Remodelling a minibinder on a transposase surface

This stretch of the transposase sets a mixed chemical problem. Nonpolar side chains (Phe34, Leu54, Met85) lie among acids (Glu46, Glu67, Glu75, Glu88, Asp90), with Lys32 in their midst and loops around Asp37 and Thr83 at the edge. A binder has to bury greasy surface there without stranding charge. Every structure and every effect on binding described here was computed by a prediction model; none was measured in a laboratory.

Target, transposase (possibly a single domain of it): MELITAEIRGALLANGRRAAQGEDIDPLPVVKLFTPDANATWLLTEVDVEDPDLLFGLCDLGVGSPELGCVSLAELQHIRGATGMSIERDLWFEPKQSLSAYAREAVAAGYISA

The starting 90-residue minibinder has an arginine-rich N-terminal loop, which lies along the acidic strands, and helices 1 and 4, which face the Asp37 and Thr83 loops. It was the first template.

Starting binder: RRRRRPRTIDAIIQASAARNDDHLTPAVVSIFQETDDLEEALDEVRFLAEAYGLGDEFEEELEKYLARGGVDREEFMRFVFHFLHRVLRR

Folding the sequences together gives this model.
């Protein structure tokens, strides 16, 4: 499946441009990615304006330490879980709160709940 | 706020088994790694779901899956892991 569609990339880039201009943004997550056969989740809000491969958001690698940070799209496309499943985009994802609110909940719980 | 994470990605497979709040996903991974027979895998997943109090939810979703004509192993694996994703990360 396509992890980042043209529509999603447009929204990520719009946020990335605002951040690059120095705005203090706290948008809703644009897209949720997850590992079906592992415990990793990403809630992404931005793509870097100069590096289309570099995504930013809340990253939970399943080790109890969710954190804000960057991730490479190319790297996400190569990940395979224990049964060989690729990372997927959650097609039923409906963001309910800002990225920072998700991050606060995730830090308290030790994992992303979205 | 910008960070690259090339080395942490290789650890995702190992880290998934270490989460204290999700013993169900690694158990299902083991079922699919150890069992090629689809009917046997279904029976093992069903037993596991019942043991975790998810039997009714699993049977309800299984009925919908089967009604859509899901018949091969890869589609069944995707169904099971998607079911787990929904019930563990609501």
């Amino acid at each position: 499946m396509e992890l980042i569609t043209a529509e999603i990339r447009g929204a990520l880039l719009a946020n990335g441009r605002r951040a690059a201009q120095g705005e203090d943004i706290d948008p809703l997550p644009v897209v949720k990615l997850f590992t079906p056969d592992a415990n990793a989740t990403w809630l992404l809000t931005e793509v870097d304006v100069e590096d289309p491969d570099l995504l930013f958001g809340l990253c939970d690698l399943g080790v109890g330490s969710p954190e804000l940070g960057c991730v490479s799209l190319a790297e996400l496309q190569h990940i395979r879980g224990a049964t060989g499943m690729s990372i997927e985009r959650d097609l039923w994802f409906e963001p309910k709160q800002s990225l920072s609110a998700y991050a606060r909940e995730a830090v308290a719980a030790g994992y992303i709940s979205a | 706020r910008r960070r690259r994470r090339p080395r942490t990605i290789d650890a995702i497979i190992q880290a998934s088994a270490a989460r204290n709040d999700d013993h169900l996903t690694p158990a299902v991974v083991s079922i699919f790694q150890e069992t090629d027979d689809l009917e046997e895998a279904l029976d093992e997943v069903r037993f596991l779901a019942e043991a975790y109090g998810l039997g009714d939810e699993f049977e309800e979703e299984l009925e919908k899956y089967l009604a859509r004509g899901g018949v091969d192993r890869e589609e069944f694996m995707r169904f099971v892991f998607h079911f787990l994703h929904r019930v563990l990360r609501r």

The first mutant carried A15G + F81Q, one mutation in the N-terminal loop and one on helix 4. It underperformed the template in silico by a wide margin. Phe81 had packed against the target's Pro36, Asp37, Thr83 and Met85, whereas the mutant gave no pose reliable enough to read. Polar Gln is probably a poor substitute for an aromatic ring in that pocket; Ala15 had touched nothing. The template stayed.

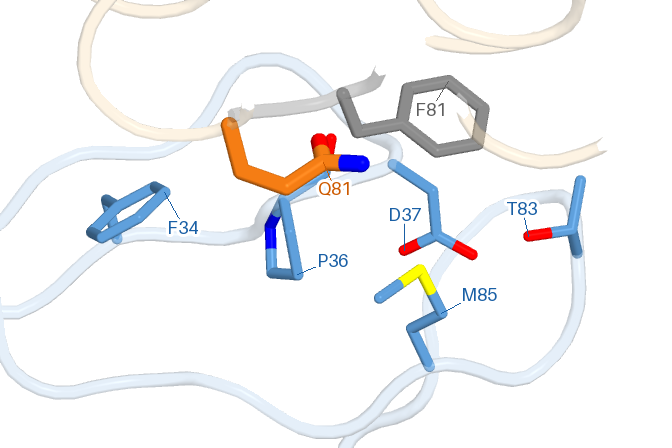
Close-up of F81Q, with the old side chain in gray, the new one in orange and the target's Phe34, Pro36, Asp37, Thr83 and Met85 in blue. In every panel, a dashed line is a polar contact in that particular model; the text counts only contacts that most of the models share.

Next came H85M + R89Q, at the end of helix 4 and in the C-terminal tail. The predicted effect was strongly negative, and the template was kept. His85 had hydrogen-bonded to the target's Lys32 and Asp90 while resting on Phe34, and Arg89 had hydrogen-bonded to Thr41. No trustworthy pose emerged for the mutant. Met cannot make His85's polar contacts, which may be part of the reason.

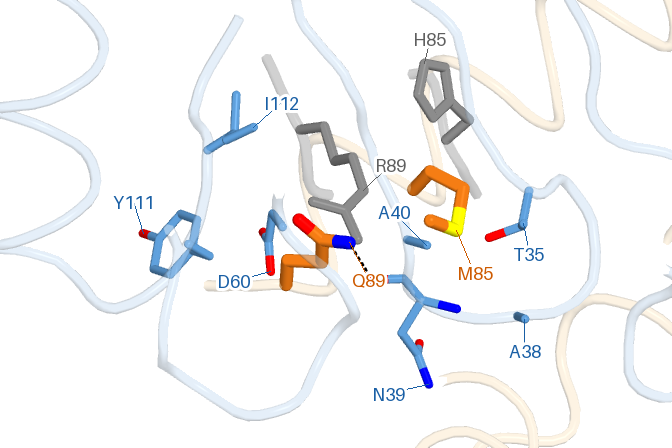
Close-up of H85M and R89Q, with target residues including Thr35, Asn39, Asp60, Tyr111 and Ile112.

The I12A + T25V mutant changed the N-terminal loop and helix 1. It outperformed the template in silico and replaced it. Ala12 still packed on the target's Leu61, as Ile12 had. Thr25 had only grazed Asp37, Ala38 and Asn39, while Val25 settled firmly against Asp37 and Ala38. Elsewhere Arg7 gained a salt bridge with Glu67, and Arg19 lost its contacts with Asn39 and Gly62. The more nonpolar Val probably suits Ala38 better, but the two mutations were not separated.

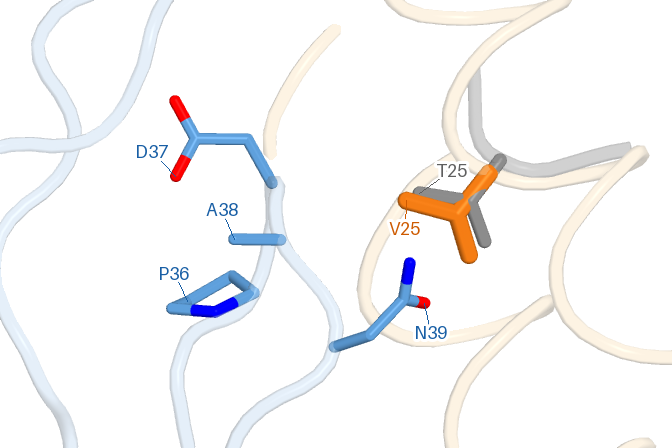
Close-up of T25V beside the target's Pro36, Asp37, Ala38 and Asn39.

In R1Y + D21M, the changes fell at the N-terminus and the start of helix 1. This mutant showed a predicted loss, so the template was unchanged. Arg1 had formed a salt bridge with the target's Glu46; Tyr1 made only slight contact with Glu46 and Ile25. Position 21 was free of the target before and after. Arg4 also lost its salt bridge with Glu67. Uncharged Tyr cannot pair with an acid as Arg does, a likely contributor.

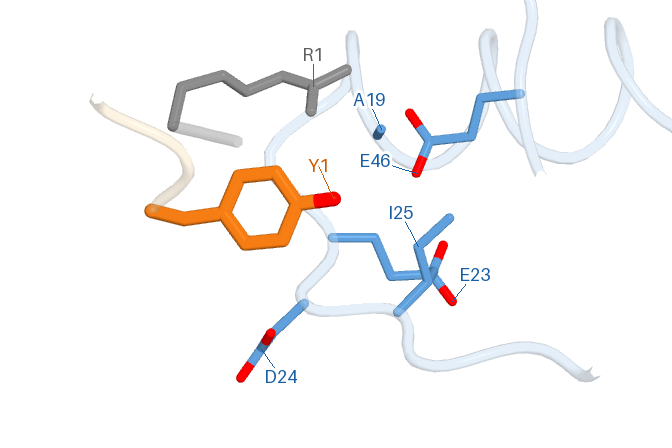
Close-up of R1Y, the old binder laid onto the new pose, with the target's Ala19, Glu23, Asp24, Ile25 and Glu46.

R89E + R90H altered the last two residues of the tail. It underperformed in silico and was dropped. Arg89 had lightly touched the target's Ile112 and Ala114, and Glu89 touched only Ala114; the faint contact of Arg90 with Lys32 vanished. Further away, Arg7 lost its salt bridge with Glu67 and His85 its hydrogen bond to Lys32. Giving up positive charge beside an acid-rich surface may have hurt.

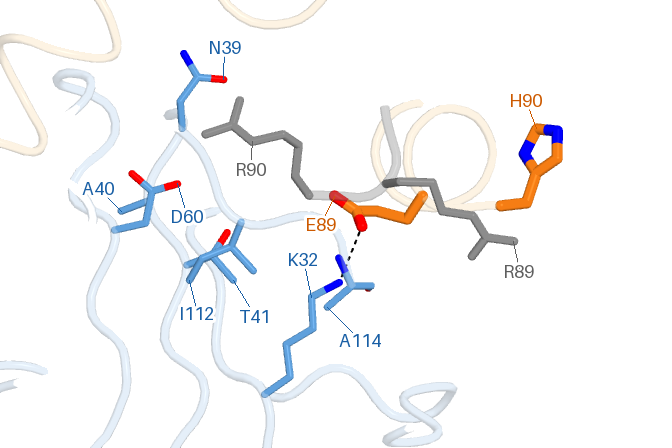
Close-up of R89E and R90H, with target residues including Lys32, Asn39, Asp60, Ile112 and Ala114.

With R7K + A15I, both mutations lay in the N-terminal loop. The prediction put this mutant level with the template, which was retained. Arg7 had packed on the target's Leu61 and paired with Glu67, while Lys7 reached nothing. Neither Ala15 nor Ile15 made contact. The salt bridge from Arg7 was perhaps dispensable in this pose, although Ile15 could have masked a cost.

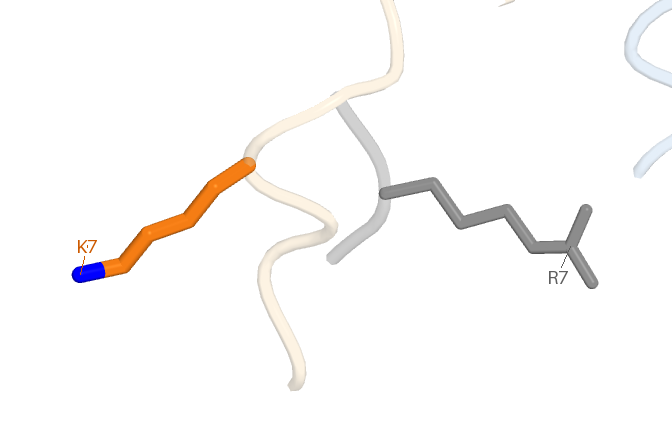
Close-up of R7K, the old binder laid onto the new pose, with no target residue close enough to be drawn.

F32N + R78H then changed helices 1 and 4. Its predicted effect was negative, leaving the template in place. Phe32 had brushed the target's Thr83, and Asn32 did not. Arg78 had packed on Met85 and formed a salt bridge with Glu88; in a shifted pose, His78 lay against Met1, Leu91 and Trp92 instead. Val25 and Val29 lost packing on Ala38 and Asp37. His, at most partly charged near neutral pH, is probably a weaker partner for Glu88.

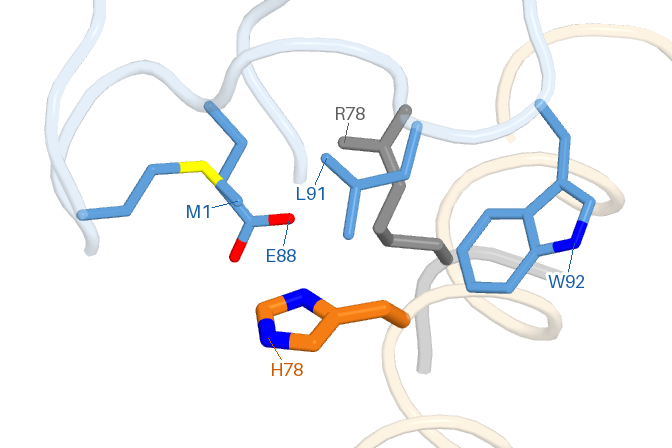
Close-up of R78H, the old binder laid onto the new pose, with the target's Met1, Glu88, Leu91 and Trp92.

A17R + F81H placed an arginine in the N-terminal loop and a histidine on helix 4. In silico it underperformed, and the template held. His81 kept contact with the target's Pro36, Asp37 and Met85, and its side chain hydrogen-bonded to the backbone of Pro36, but packing on Thr83 was lost. Arg17 only skimmed Asp37 and Ala82. The smaller, more polar ring probably fills this greasy patch less well than Phe.

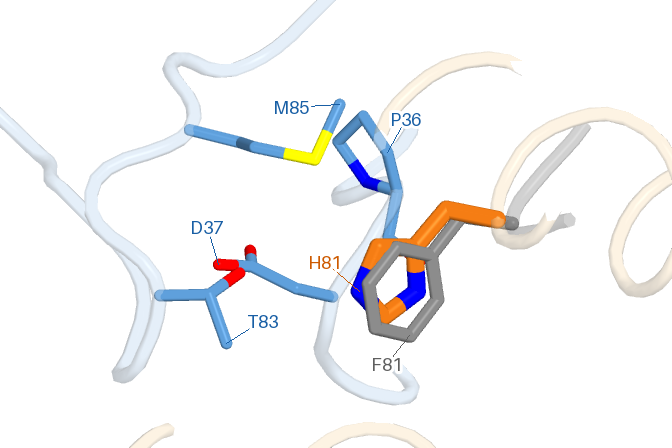
Close-up of F81H with the target's Pro36, Asp37, Thr83 and Met85.

The R3E + Q33L mutant combined a charge reversal in the N-terminal loop with a nonpolar residue on helix 1. It brought a predicted gain and became the template. Arg3 had packed on the target's Cys70, and Glu3 made no steady contact. Gln33 had barely met Ala82, whereas Leu33 packed on it, and Ile9 picked up Val71. Nonpolar Leu plausibly suits Ala82 better than Gln, though R3E came with it and may have mattered too.

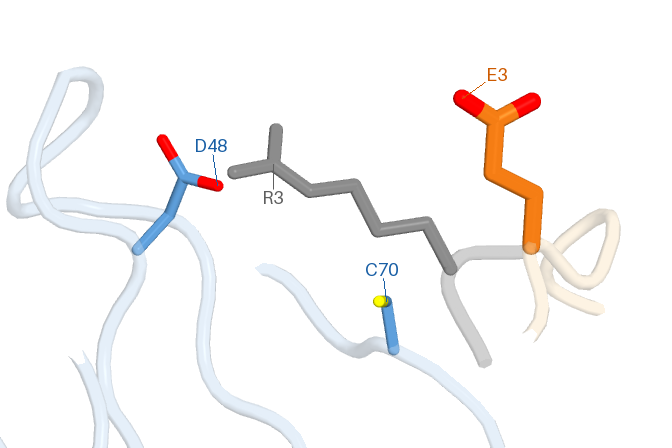
Close-up of R3E with the target's Asp48 and Cys70.

R89L + R90N returned to the tail. A predicted loss followed, and the template stood. Arg89 had shared a backbone-to-backbone hydrogen bond with the target's Ala114, and the backbone of Arg90 had hydrogen-bonded to Lys32. Leu89 kept only light contact with Ile112 and Ala114, and Asn90 had none. Losing these backbone hydrogen bonds may explain the decline.

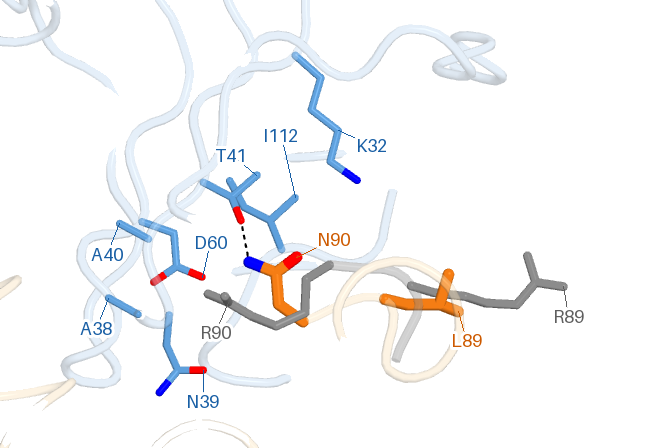
Close-up of R89L and R90N, with target residues including Lys32, Asn39, Thr41, Asp60 and Ile112.

F32Y + R90L paired a change on helix 1 with another in the tail. It fared far worse than the template in silico and went no further. Tyr32 now packed on the target's Thr83, and Leu90 kept the backbone hydrogen bond to Lys32. However, Leu33 lost Ala82, Met77 lost Thr83, and the side chain of His85 left Asp90 for the backbones of Thr35 and Pro36. Those losses point the right way, but the contacts do not account for so large a drop.

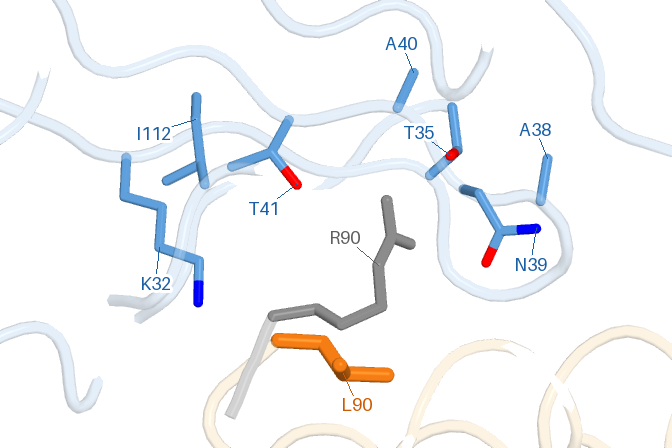
Close-up of R90L, with target residues including Lys32, Thr35, Asn39, Thr41 and Ile112.

For R4T + V29A, the sites were the N-terminal loop and helix 1. The model saw no real difference, so the template remained. Arg4 had a salt bridge with the target's Glu67; Thr4 just touched Cys70. Val29 had packed on Asp37 and Thr83, where Ala29 made only faint contact. The lost contacts would suggest a penalty, and nothing in the pose explains its absence.

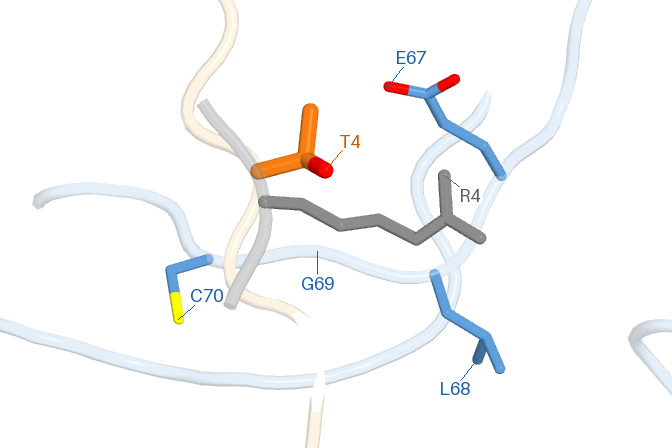
Close-up of R4T with the target's Glu67, Leu68, Gly69 and Cys70.

I9E + V87K put charged residues into the N-terminal loop and helix 4. This mutant outperformed the template in silico and took its place. Ile9 had packed on the target's Trp42, Leu61, Val71, Glu75 and Ile79, all of which Glu9 gave up; position 87 made no contact either way. The pose shifted, with Arg19 now on Tyr111 and the backbone of Asp22 hydrogen-bonded to Asn39. The new side chains touch nothing, so their contacts do not explain the gain.

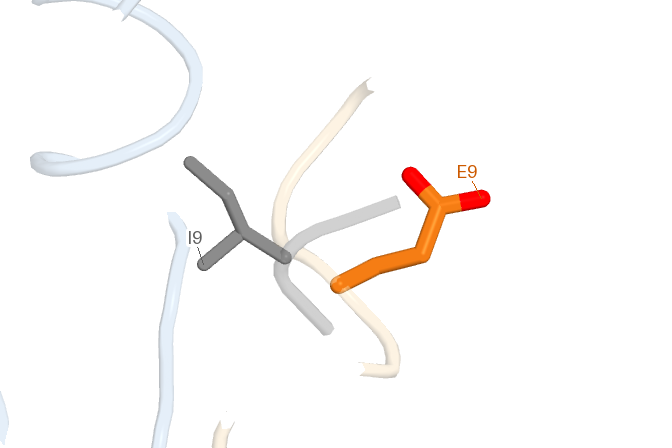
Close-up of I9E, the old binder laid onto the new pose, with no target residue close enough to be drawn.

S30A + D56E touched helices 1 and 3. The predicted result was indistinguishable from the template, which was kept. None of the residues involved, old or new, met the target. Small changes away from the interface would be expected to matter little.

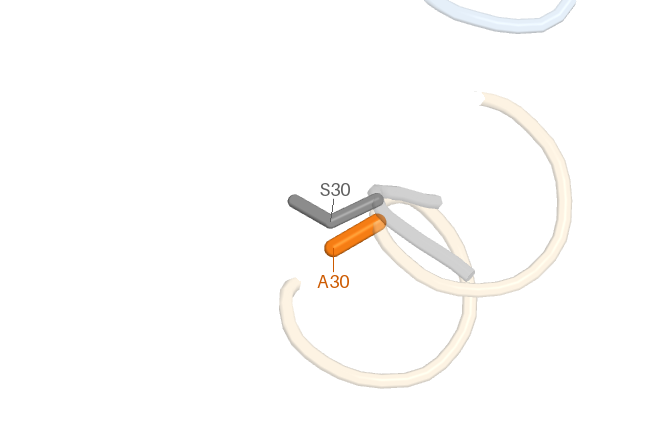
Close-up of S30A, with no target residue close enough to be drawn.

F81R + R89S revisited helix 4 and the tail. The predicted loss was large, and the template survived. Phe81 had packed on the target's Pro36, Asp37, Thr83 and Met85; Arg81 exchanged all of that for a salt bridge with Glu88. Ser89 lost the backbone hydrogen bond with Ala114, and in the shifted pose the backbone of Asp22 let go of Asn39. One salt bridge probably did not repay the lost aromatic packing.

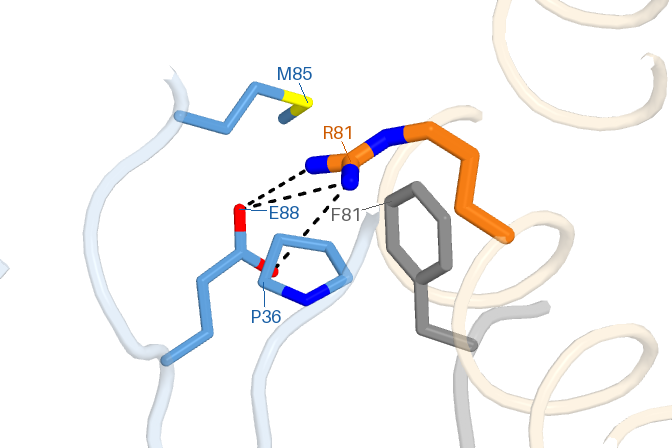
Close-up of F81R, the old binder laid onto the new pose, with the target's Pro36, Met85 and Glu88.

A18L + E40D affected the N-terminal loop and helix 2. It came out on a par with the template in silico and was not adopted. Ala18 had brushed the target's Gly64 and Gly110, and Leu18 touched neither in a shifted pose; position 40 was never in contact. So little contact was at stake that a neutral result is unsurprising.

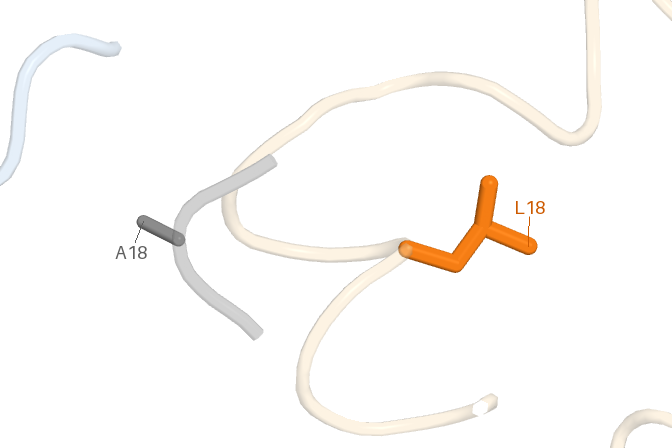
Close-up of A18L, the old binder laid onto the new pose, with no target residue close enough to be drawn.

D22R + L33Q changed two positions on helix 1, the second restoring the original Gln. The predicted effect was negative, and the template did not change. Arg22 kept the backbone hydrogen bond to the target's Asn39 and added packing on Tyr111. Gln33 merely grazed Ala82, where Leu33 had packed on both Ala82 and Thr83. Loss of that nonpolar contact is a plausible cause, though D22R was not tested apart.

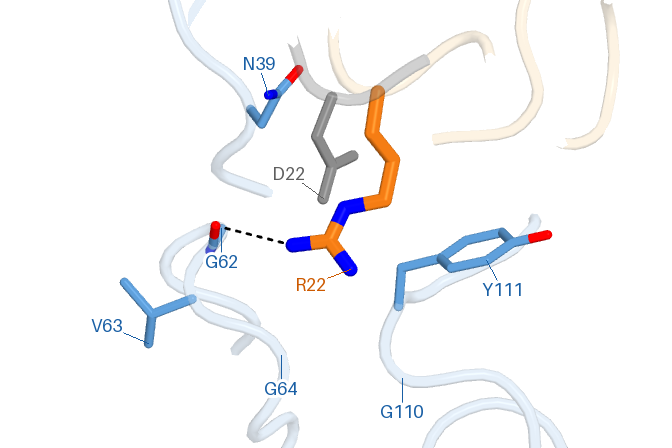
Close-up of D22R, with target residues including Asn39, Gly62, Val63, Gly110 and Tyr111.

D21H + R73Y modified the start of helix 1 and helix 4. It matched the template in silico without displacing it. His21 glanced against the target's Asn39, where Asp21 had no contact, and position 73 stayed clear of the target. The pose moved, and the backbone of Arg89 hydrogen-bonded to Lys32. Neither mutated position carried a firm contact, which fits the neutral result.

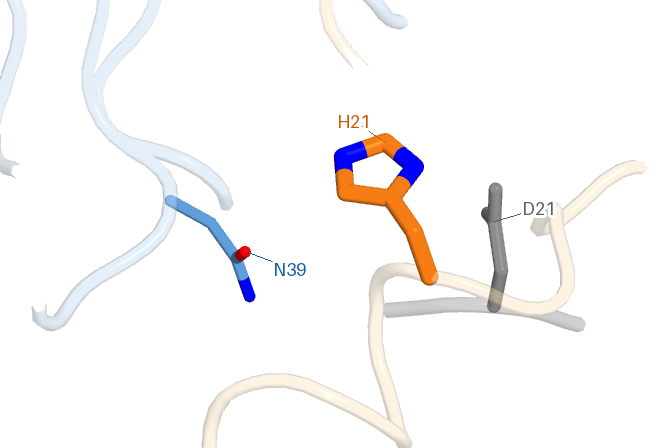
Close-up of D21H with the target's Asn39.

R19F + H85W set aromatic residues in the N-terminal loop and on helix 4. In silico it underperformed badly, and the template was left as it was. Arg19 had packed on the target's Tyr111, while Phe19 barely met Gly62. Trp85 packed on Phe34, Thr35, Pro36 and Asn39, and its side chain hydrogen-bonded to the backbones of Thr35 and Pro36, but His85's hydrogen bonds to Lys32 and Asp90 were gone. More packing probably could not replace that polar pairing.

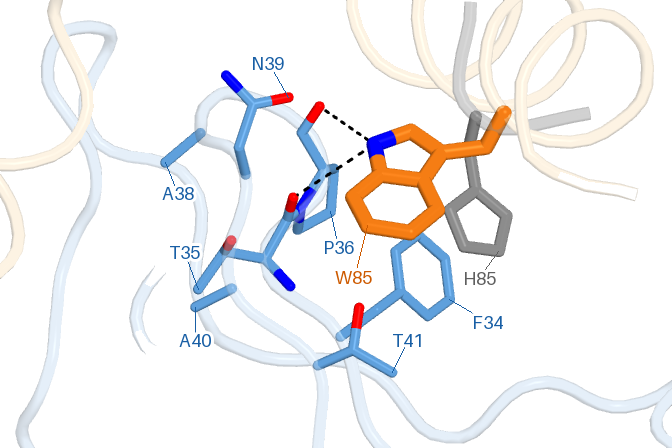
Close-up of H85W, with target residues including Phe34, Thr35, Pro36, Asn39 and Thr41.

The best design overall was therefore the template that I9E + V87K had produced. It carries R3E + I9E + I12A + T25V + Q33L + V87K, with a large predicted gain over the starting binder.

Final binder: RRERRPRTEDAAIQASAARNDDHLVPAVVSIFLETDDLEEALDEVRFLAEAYGLGDEFEEELEKYLARGGVDREEFMRFVFHFLHRKLRR

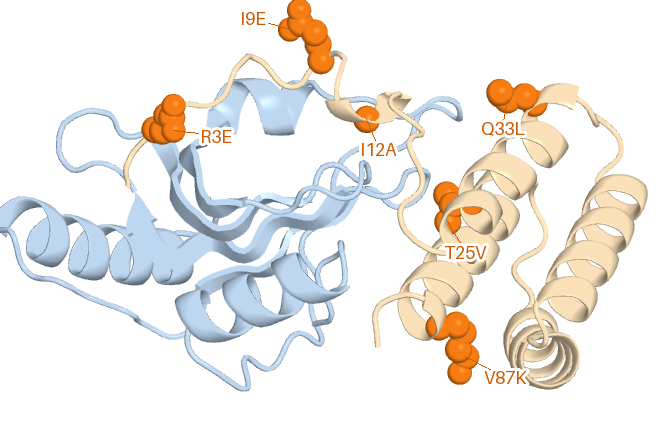
The whole final complex, with the target in pale blue, the binder in pale orange and the side chains that differ from the start as orange spheres.

What the predictions favor on this target is a nonpolar core with polar contacts around it. The clearest position is 81 on helix 4, which wants Phe against the target's Pro36, Asp37, Thr83 and Met85: Gln, His and Arg all scored lower, each alongside a second mutation. Position 85 favors His, which can hydrogen-bond to Lys32 and Asp90 while resting on Phe34; mutants with Met or Trp there lost heavily. On helix 1, Val25 and Leu33 suit the surface around Ala38, Ala82 and Thr83, and the mutant that put Gln back at 33 was predicted to be weaker.

Arginine appears useful at 78, facing Glu88, and at 1, near Glu46, although neither was tested alone. Arg89 is best left in place, since every mutant that changed it lost ground, always with a partner mutation. The rest of the N-terminal loop is more forgiving: changes at 4 and 7 cost nothing visible, and Glu at 3 and 9 arrived in mutants that improved. The things to avoid are polar or charged replacements for Phe81, and trading His85's hydrogen bonds for bulk. Whether any of these designs binds the real protein remains unknown.